# Minibinder edits against ribonuclease VapC

The target is ribonuclease VapC from Chloroflexales.

Target sequence: MRIYLDTCTLHRPLDDRTQLRIALEADAVLTLLTLCAQGTLTLVVSAVNAFETARNPRPQRALFVQAIMARAAEYIPLTDEIEARAQELERAGVKAIDALHWATAEAAGVDRFCTCDDRFYRKMKAVPGVTLKAVTPLELIQEVVPC

Starting binder sequence: NEEEEKSSKKMLKLFMAIYREFKENGSNFEELEEILEKKKKEGGLDEEDFNYLRALTFFYFLIDEATEEERERFMKVILRRLRRLREEAKKESQ

Predicted structure:
Amino acid sequence: MRIYLDTCTLHRPLDDRTQLRIALEADAVLTLLTLCAQGTLTLVVSAVNAFETARNPRPQRALFVQAIMARAAEYIPLTDEIEARAQELERAGVKAIDALHWATAEAAGVDRFCTCDDRFYRKMKAVPGVTLKAVTPLELIQEVVPC
Amino acid sequence: NEEEEKSSKKMLKLFMAIYREFKENGSNFEELEEILEKKKKEGGLDEEDFNYLRALTFFYFLIDEATEEERERFMKVILRRLRRLREEAKKESQ
Repeated sequence: MRIYLDTCTLHRPLDDRTQLRIALEADAVLTLLTLCAQGTLTLVVSAVNAFETARNPRPQRALFVQAIMARAAEYIPLTDEIEARAQELERAGVKAIDALHWATAEAAGVDRFCTCDDRFYRKMKAVPGVTLKAVTPLELIQEVVPC
Repeated sequence: NEEEEKSSKKMLKLFMAIYREFKENGSNFEELEEILEKKKKEGGLDEEDFNYLRALTFFYFLIDEATEEERERFMKVILRRLRRLREEAKKESQ
């Protein structure tokens, strides 16, 4: 199974854990990354992840994501095809950066798009004609780890 | 710049100290949480630095050091917490 995480989801382990949901999502993301290191899952990262990481004002957050990206199995460059697809999604009401993430994951042919962003998650379920499956980290863990 | 280098050096030294103590105590995740909490109480760590060190320690341990059995144990703990959260949410909605 090939998975794509948007950049805010890759950051989740660094977030304040006072809320139980955030703490569990952070642990879920660490678990997913562990499964990727074991070869059970395939982590796909992108130029969109790299662009956001390069602009992050917090050096520790940038370094953490860079360590993840250095261990990823696949890196997807930004292409004219991806940009064109992202523009279609923007016209459908998707924010520009989210549209780039989604278009990149579509072009890579990943099995799951994993996001902690509830608004983006709900929006992508409402866009007609999309075949890529959006999941939260908690949903994805339940899907890939046996009880 | 020199300030960024000094901050990075301080953070690296602190990470290495936490990781060393973790390894000396048998690489137990529950003890790692205790080690991190101890360092936070001793001062010199804000919330962001604490969260960073915890994430970094878990990441490098799970990726580079943990045995397959240790990784499975970690995943089982996470799944139990997820099941507990879902059960608590159902009770609150009744």

All structures and binding outcomes here are in silico predictions, not measurements.

1. The candidate R54K + M75L leaves predicted binding essentially unchanged. In binder helix 3, K54 keeps a positive charge near target R17, so any repulsion felt by the arginine probably persists. In helix 4, leucine at 75 still meets target L35 but exchanges T31 for T34. Both edits preserve the character of the side chain, which may explain the tie. The starting design remains the running best.

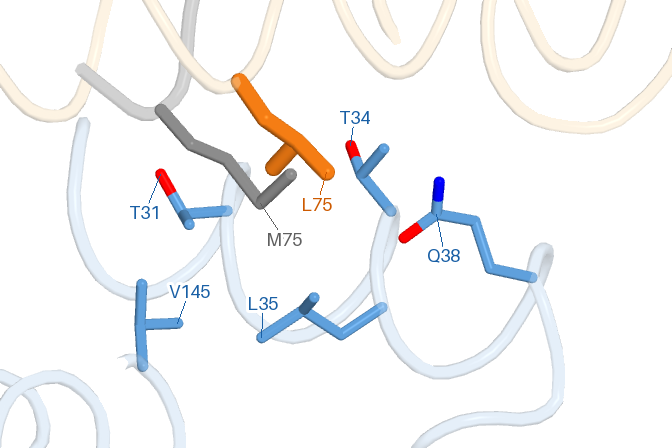
M75L is shown with target T31, T34, L35, Q38 and V145, with the old side chain gray, the new one orange and target residues blue. In every panel, a dashed line is a polar contact in that particular model; a bond that most other predictions lack is treated as absent in the text.

2. N51R + F74K is predicted to diminish binding. N51 in helix 3 had rested against target L14, while F74 in helix 4 had no consistent partner. Both become positively charged, and the model cannot place this candidate reliably, so neither edit can be singled out. The pair is dropped.

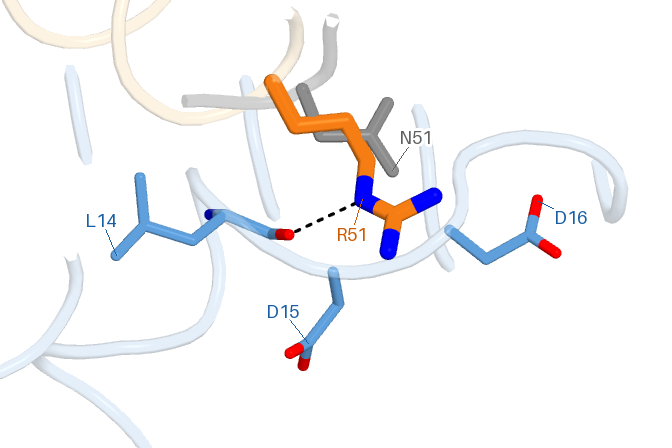
N51R is shown with target L14, D15 and D16.

3. With Y60F, the prediction stays level. The tyrosine in helix 3 only grazes target A67 and R71, and phenylalanine grazes R71 alone. The hydroxyl appears to contribute little at this edge of the interface, and the running best is unchanged.

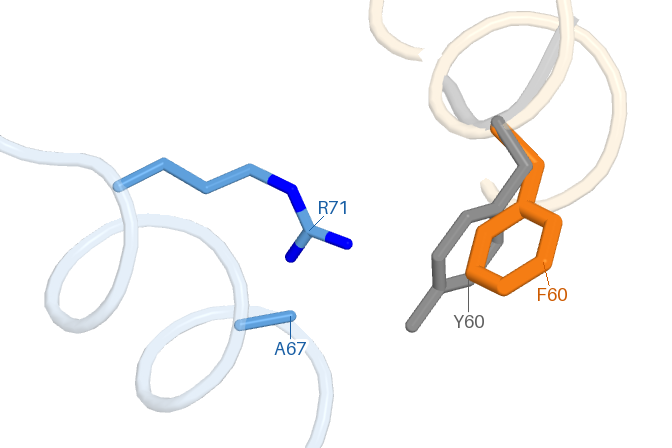
Y60F is shown with target A67 and R71.

4. F74L + L85I + E88Y, all in helix 4, comes out far behind in the prediction. Of the original residues, only L85 had a firm hold, on target L20 and L24. E88 brushed L20, and F74 had no lasting contact. Disturbing the leucine cluster is a plausible cause, but the candidate has no dependable docked position in which to check this. It is discarded.

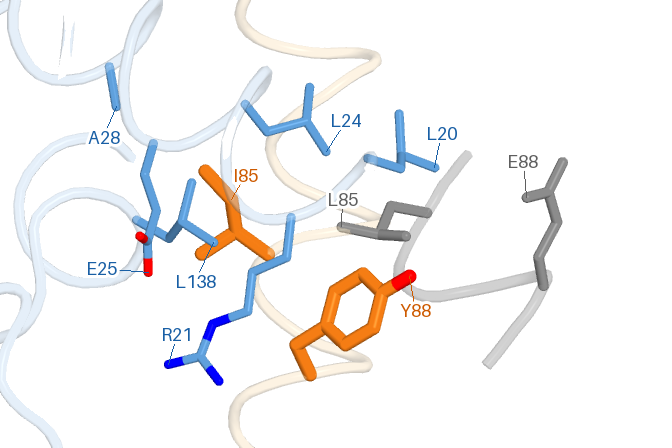
L85I + E88Y is overlaid on the earlier design's pose, with target L20, R21, L24, E25, A28 and L138.

5. A55S is predicted to weaken binding. The alanine in helix 3 sits against target P13 and F64. Serine stays against P13 and forms a hydrogen bond to its backbone, but loses F64. The new bond apparently does not repay the cost of putting a hydroxyl in a nonpolar spot, and alanine is retained.

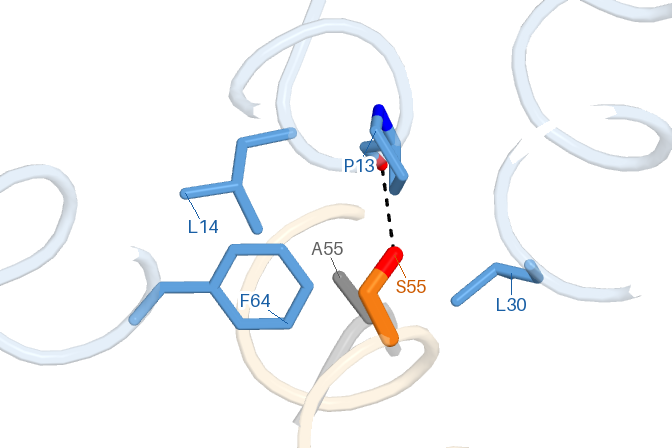
A55S is shown with target P13, L14, L30 and F64.

6. The helix 4 pair R71N + R81Y is predicted to diminish binding sharply. Binder R71 had lain along target T34 and Q38, while R81 touched target L24 and formed a salt bridge with D27. Asparagine has a much shorter reach, and tyrosine cannot supply the charge. Either loss could matter, but the candidate's placement is too uncertain to tell, and it is set aside.

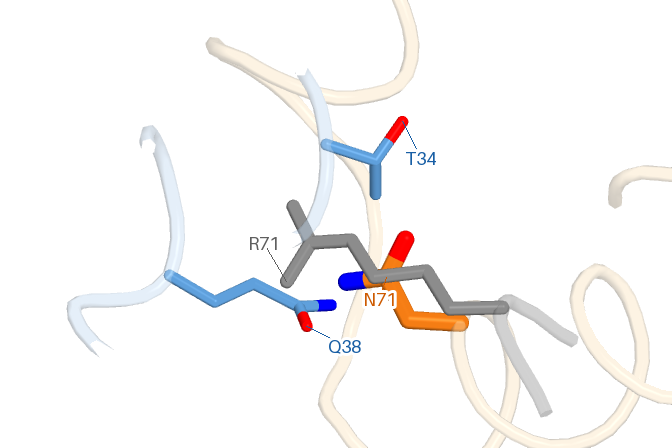
R71N is shown with target T34 and Q38.

7. N51Y + L56S comes out ahead in the prediction. In helix 3, Y51 keeps the asparagine's contact with target L14 and extends to D16, plausibly because its ring covers more of this helix-to-loop junction. Position 56 only skims target F64, whether leucine or serine. Elsewhere, binder A55 gains target L14 and F74 gains D27, while L82 loses L24. The contacts point toward the tyrosine, though this candidate alone cannot separate the edits. Both enter the new running best.

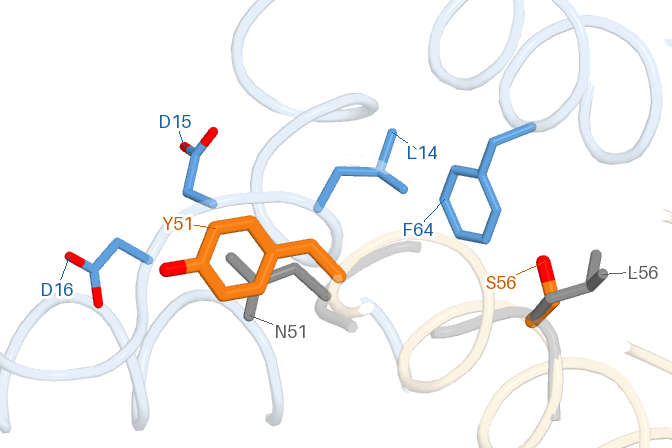
N51Y + L56S is shown with target L14, D15, D16 and F64.

8. Y52L + S56F + L79T falls far behind in the prediction. In helix 3, leucine at 52 keeps target L14 and Q60 but gives up F64, while the new F56 meets L63 and F64. In helix 4, threonine at 79 scarcely reaches target V145, which leucine had covered. Hydrogen bonds from binder D49 to target Q60 and from R86 to Q142 also disappear. The added ring and a new salt bridge from binder R54 to target D27 seem insufficient to offset these losses. No edit is kept.

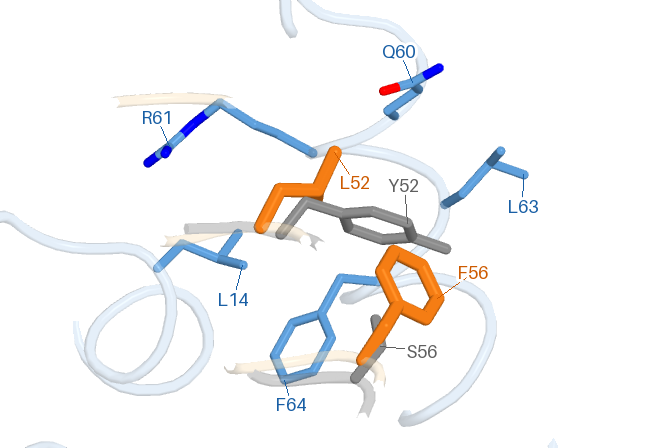
Y52L + S56F is shown with target L14, Q60, R61, L63 and F64.

9. Predicted binding diminishes with K41R + D64I + L82V. Position 41 in helix 2 has no stable target contact in either form. At 64 in helix 3, isoleucine still touches target R71 but cannot form the aspartate's salt bridge. V82 in helix 4 retains target L138 and Q142, while binder F59 loses L33 and L85 loses L20. The missing charge pair is a likely contributor, although it is not tested alone. The running best stands.

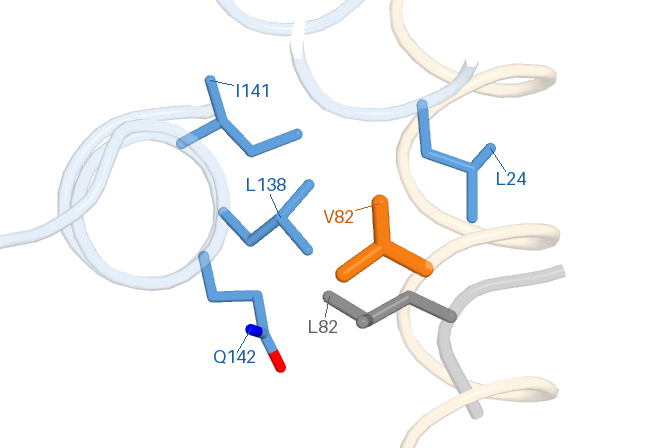
L82V is shown with target L24, L138, I141 and Q142.

10. F59K + M75S + I78R is predicted to diminish binding substantially. F59 in helix 3 had nestled among target L33, F64, A67, I68 and R71. In helix 4, M75 had covered target T31, L35 and V145, and I78 had rested against D27. Lysine at 59 and serine at 75 would suit their largely nonpolar surroundings poorly, but no trustworthy bound arrangement emerges to confirm this. The candidate is dropped.

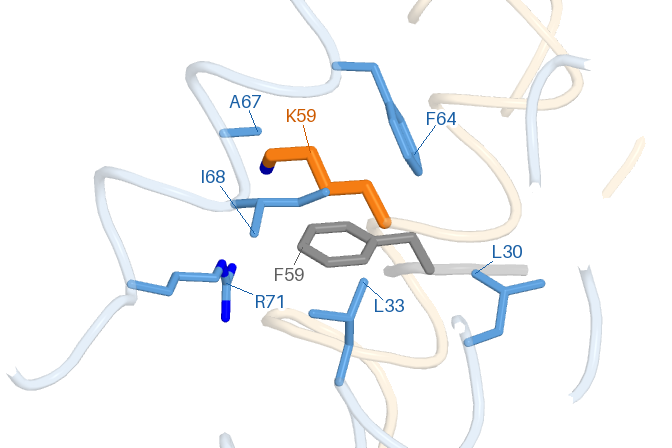
F59K is overlaid on the earlier design's pose, with target L30, L33, F64, A67, I68 and R71.

11. Y51D + L79K + R86K comes out behind in the prediction. The short, acidic D51 makes only glancing contact with target P13, L14 and the likewise acidic D16. K79 keeps target V145 and adds a hydrogen bond to the P146 backbone, but K86 loses the arginine's bond to Q142. Lost coverage at 51 and the lost bond at 86 could both contribute, and none of the edits is carried forward.

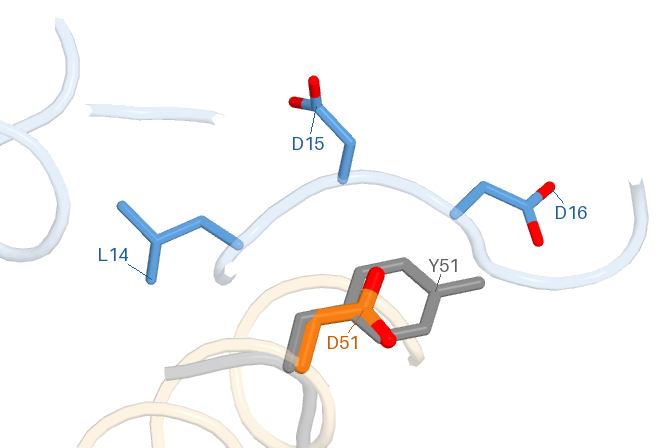
Y51D is shown with target L14, D15 and D16.

12. The prediction also puts Y51N + R86L behind the running best. Asparagine at 51 reaches target L14 but not D16. Leucine at 86 hardly meets target Q142, and its side chain cannot form a hydrogen bond. Each edit removes an interaction, so their shares are unclear. Both are discarded.

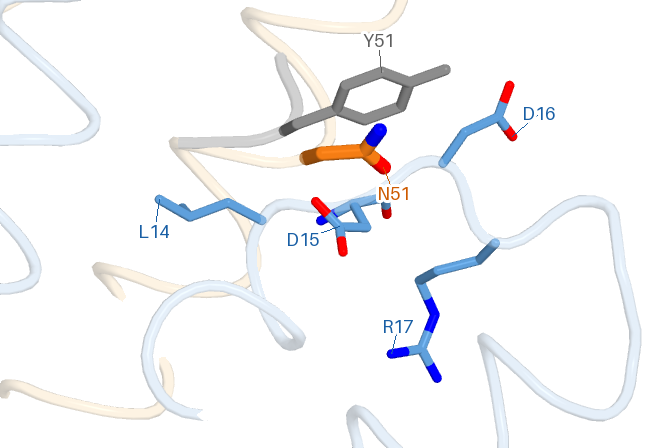
Y51N is shown with target L14, D15, D16 and R17.

13. Y51N alone is predicted to diminish binding. The contact with target D16 again disappears, and binder L85 loses target L20 while L62 gains T34. Since S56 is still present, this reversal isolates a benefit from the tyrosine in candidate 7, probably through its broader coverage of target L14 and D16. Y51 stays.

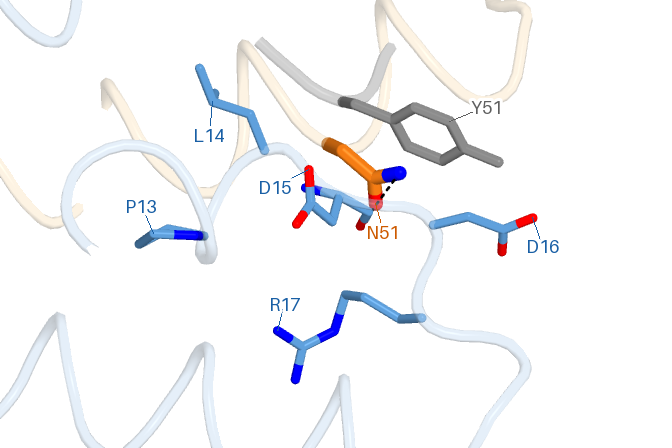
Y51N is shown with target P13, L14, D15, D16 and R17.

14. I63V comes out behind in the prediction. The smaller side chain in helix 3 still meets target A37 and also touches target R71. Farther away, binder A55 loses target L14 and F74 loses D27. The local contacts do not explain the decline, though the distant losses suggest a small shift in how the binder sits. Isoleucine is retained.

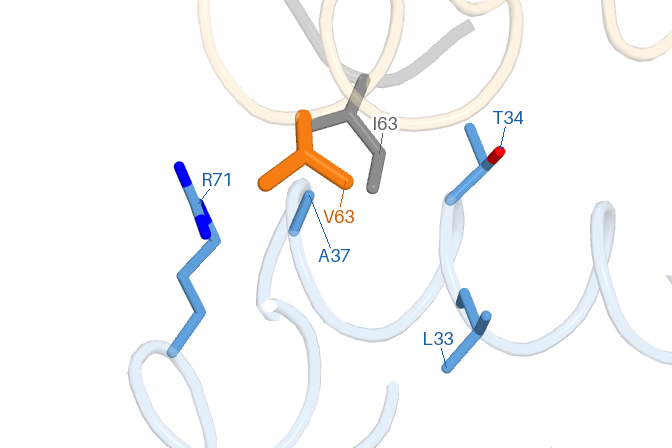
I63V is shown with target L33, T34, A37 and R71.

15. L85I is predicted to diminish binding markedly. Both isomers contact target L20 and L24, so the contacts offer no explanation. Isoleucine branches next to the backbone, which may suit helix 4 or this patch less well. The same edit could therefore account for much of the decline in candidate 4. It is not kept.

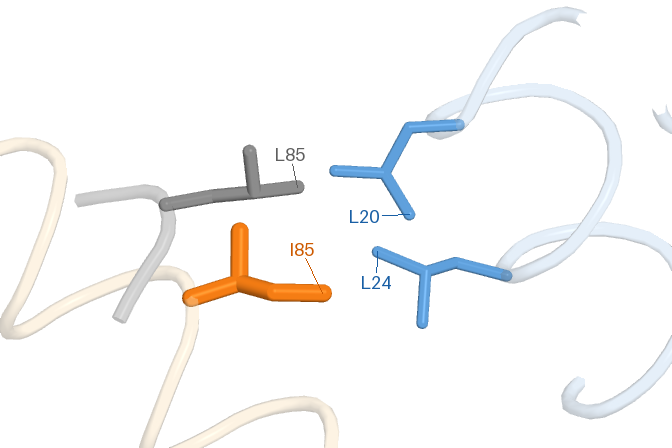
L85I is shown with target L20 and L24.

16. D49L + A55V, both in helix 3, trails in the prediction. L49 forfeits the aspartate's hydrogen bond to target Q60. V55 meets target P13, L14 and F64 just as alanine does, but with more bulk. Binder E48 also loses its salt bridge to target R58, while helix 4 gains some contacts and loses another. Lost polar pairing or crowding at 55 could be responsible, and the running best is unchanged.

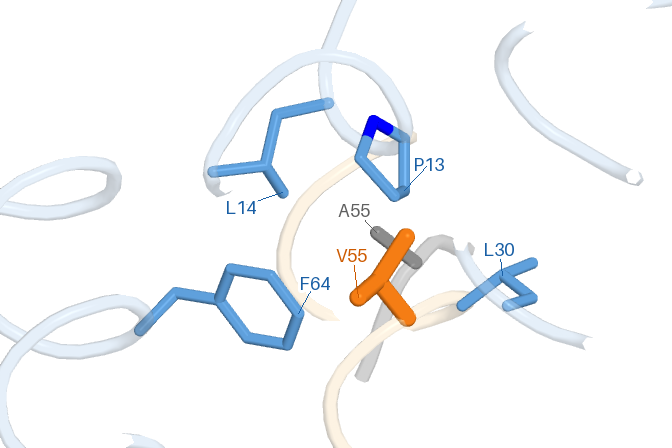
A55V is shown with target P13, L14, L30 and F64.

17. I78T is predicted to boost binding. Like isoleucine, threonine at this helix 4 position lies against target D27, and neighboring binder L79 now reaches target I141. A smaller, more polar side chain may be a better neighbor for the carboxylate, although no hydrogen bond between them is seen. T78 joins the running best.

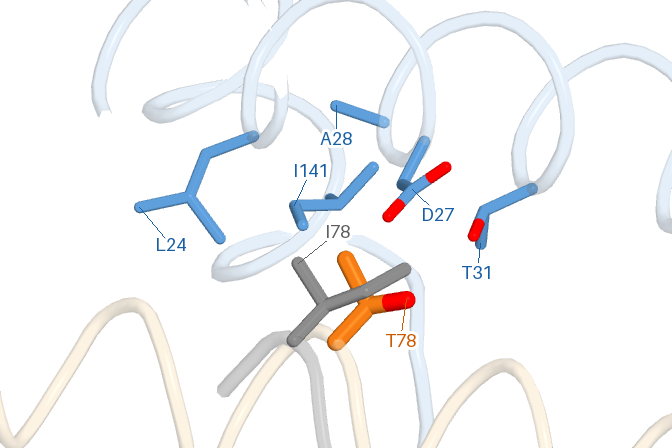
I78T is shown with target L24, D27, A28, T31 and I141.

18. R71Q + L85F + R86K, all in helix 4, comes out ahead in the prediction. Binder Q71 keeps target T34 and forms a hydrogen bond with Q38. F85 retains target L20 and L24 and extends to R21, with a ring that branches farther from the backbone than isoleucine does. K86 preserves the hydrogen bond to target Q142, unlike in candidate 11. The new bond and the wider aromatic contact are both plausible gains, but neither is isolated. All three edits are carried forward.

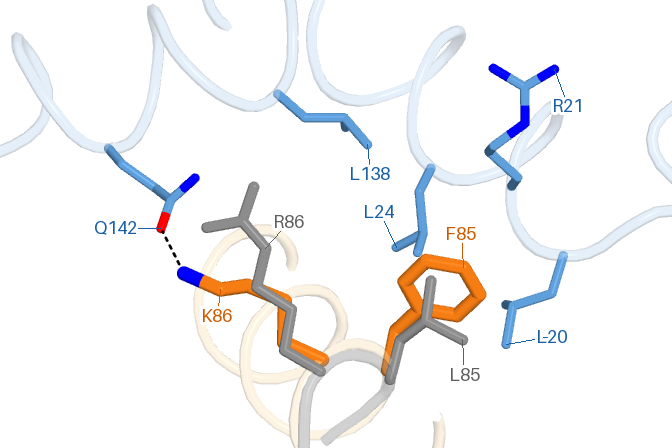
L85F + R86K is shown with target L20, R21, L24, L138 and Q142.

Candidate 18 is the best design overall. It differs from the start by N51Y + L56S + R71Q + I78T + L85F + R86K, comes out far ahead of it in the prediction, and has a confidently modelled interface.

Final binder sequence: NEEEEKSSKKMLKLFMAIYREFKENGSNFEELEEILEKKKKEGGLDEEDFYYLRASTFFYFLIDEATEEEQERFMKVTLRRLRRFKEEAKKESQ

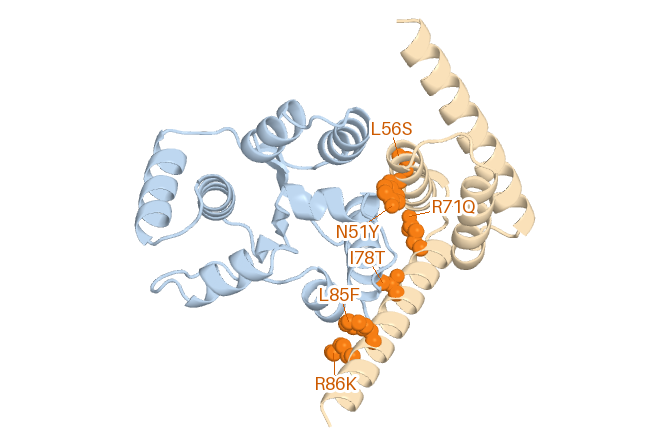
The final complex is shown with the target pale blue, the binder pale orange and side chains that differ from the start as orange spheres.

Against this target, the predictions favor two binder helices with nonpolar contacts bordered by polar pairs. On helix 3, they favor tyrosine at 51 over target L14 and D16, small nonpolar alanine at 55 against P13, L14 and F64, and isoleucine at 63 beside T34 and A37. Binder Y52, F58 and F59 supply aromatic cover across target L14, L30, L33, F64 and I68, though none is tested alone.

On helix 4, they favor small, polar threonine at 78 beside target D27, and leucine or phenylalanine at 85 against L20 and L24. Binder M75, L79 and L82 cover the hydrophobic surface formed by target L35, L138, I141 and V145. Around the edges, the best design pairs binder D49 with target Q60, D64 with R71, Q71 with Q38, R81 with D27 and K86 with Q142.

The clearest changes to avoid, each predicted to diminish binding by itself, are isoleucine at 85, serine at 55, valine at 63 and asparagine in place of Y51. Combinations that put a charge at 59 or remove the polar pairing at 49, 64 or 81 also fare poorly, though the individual causes remain uncertain.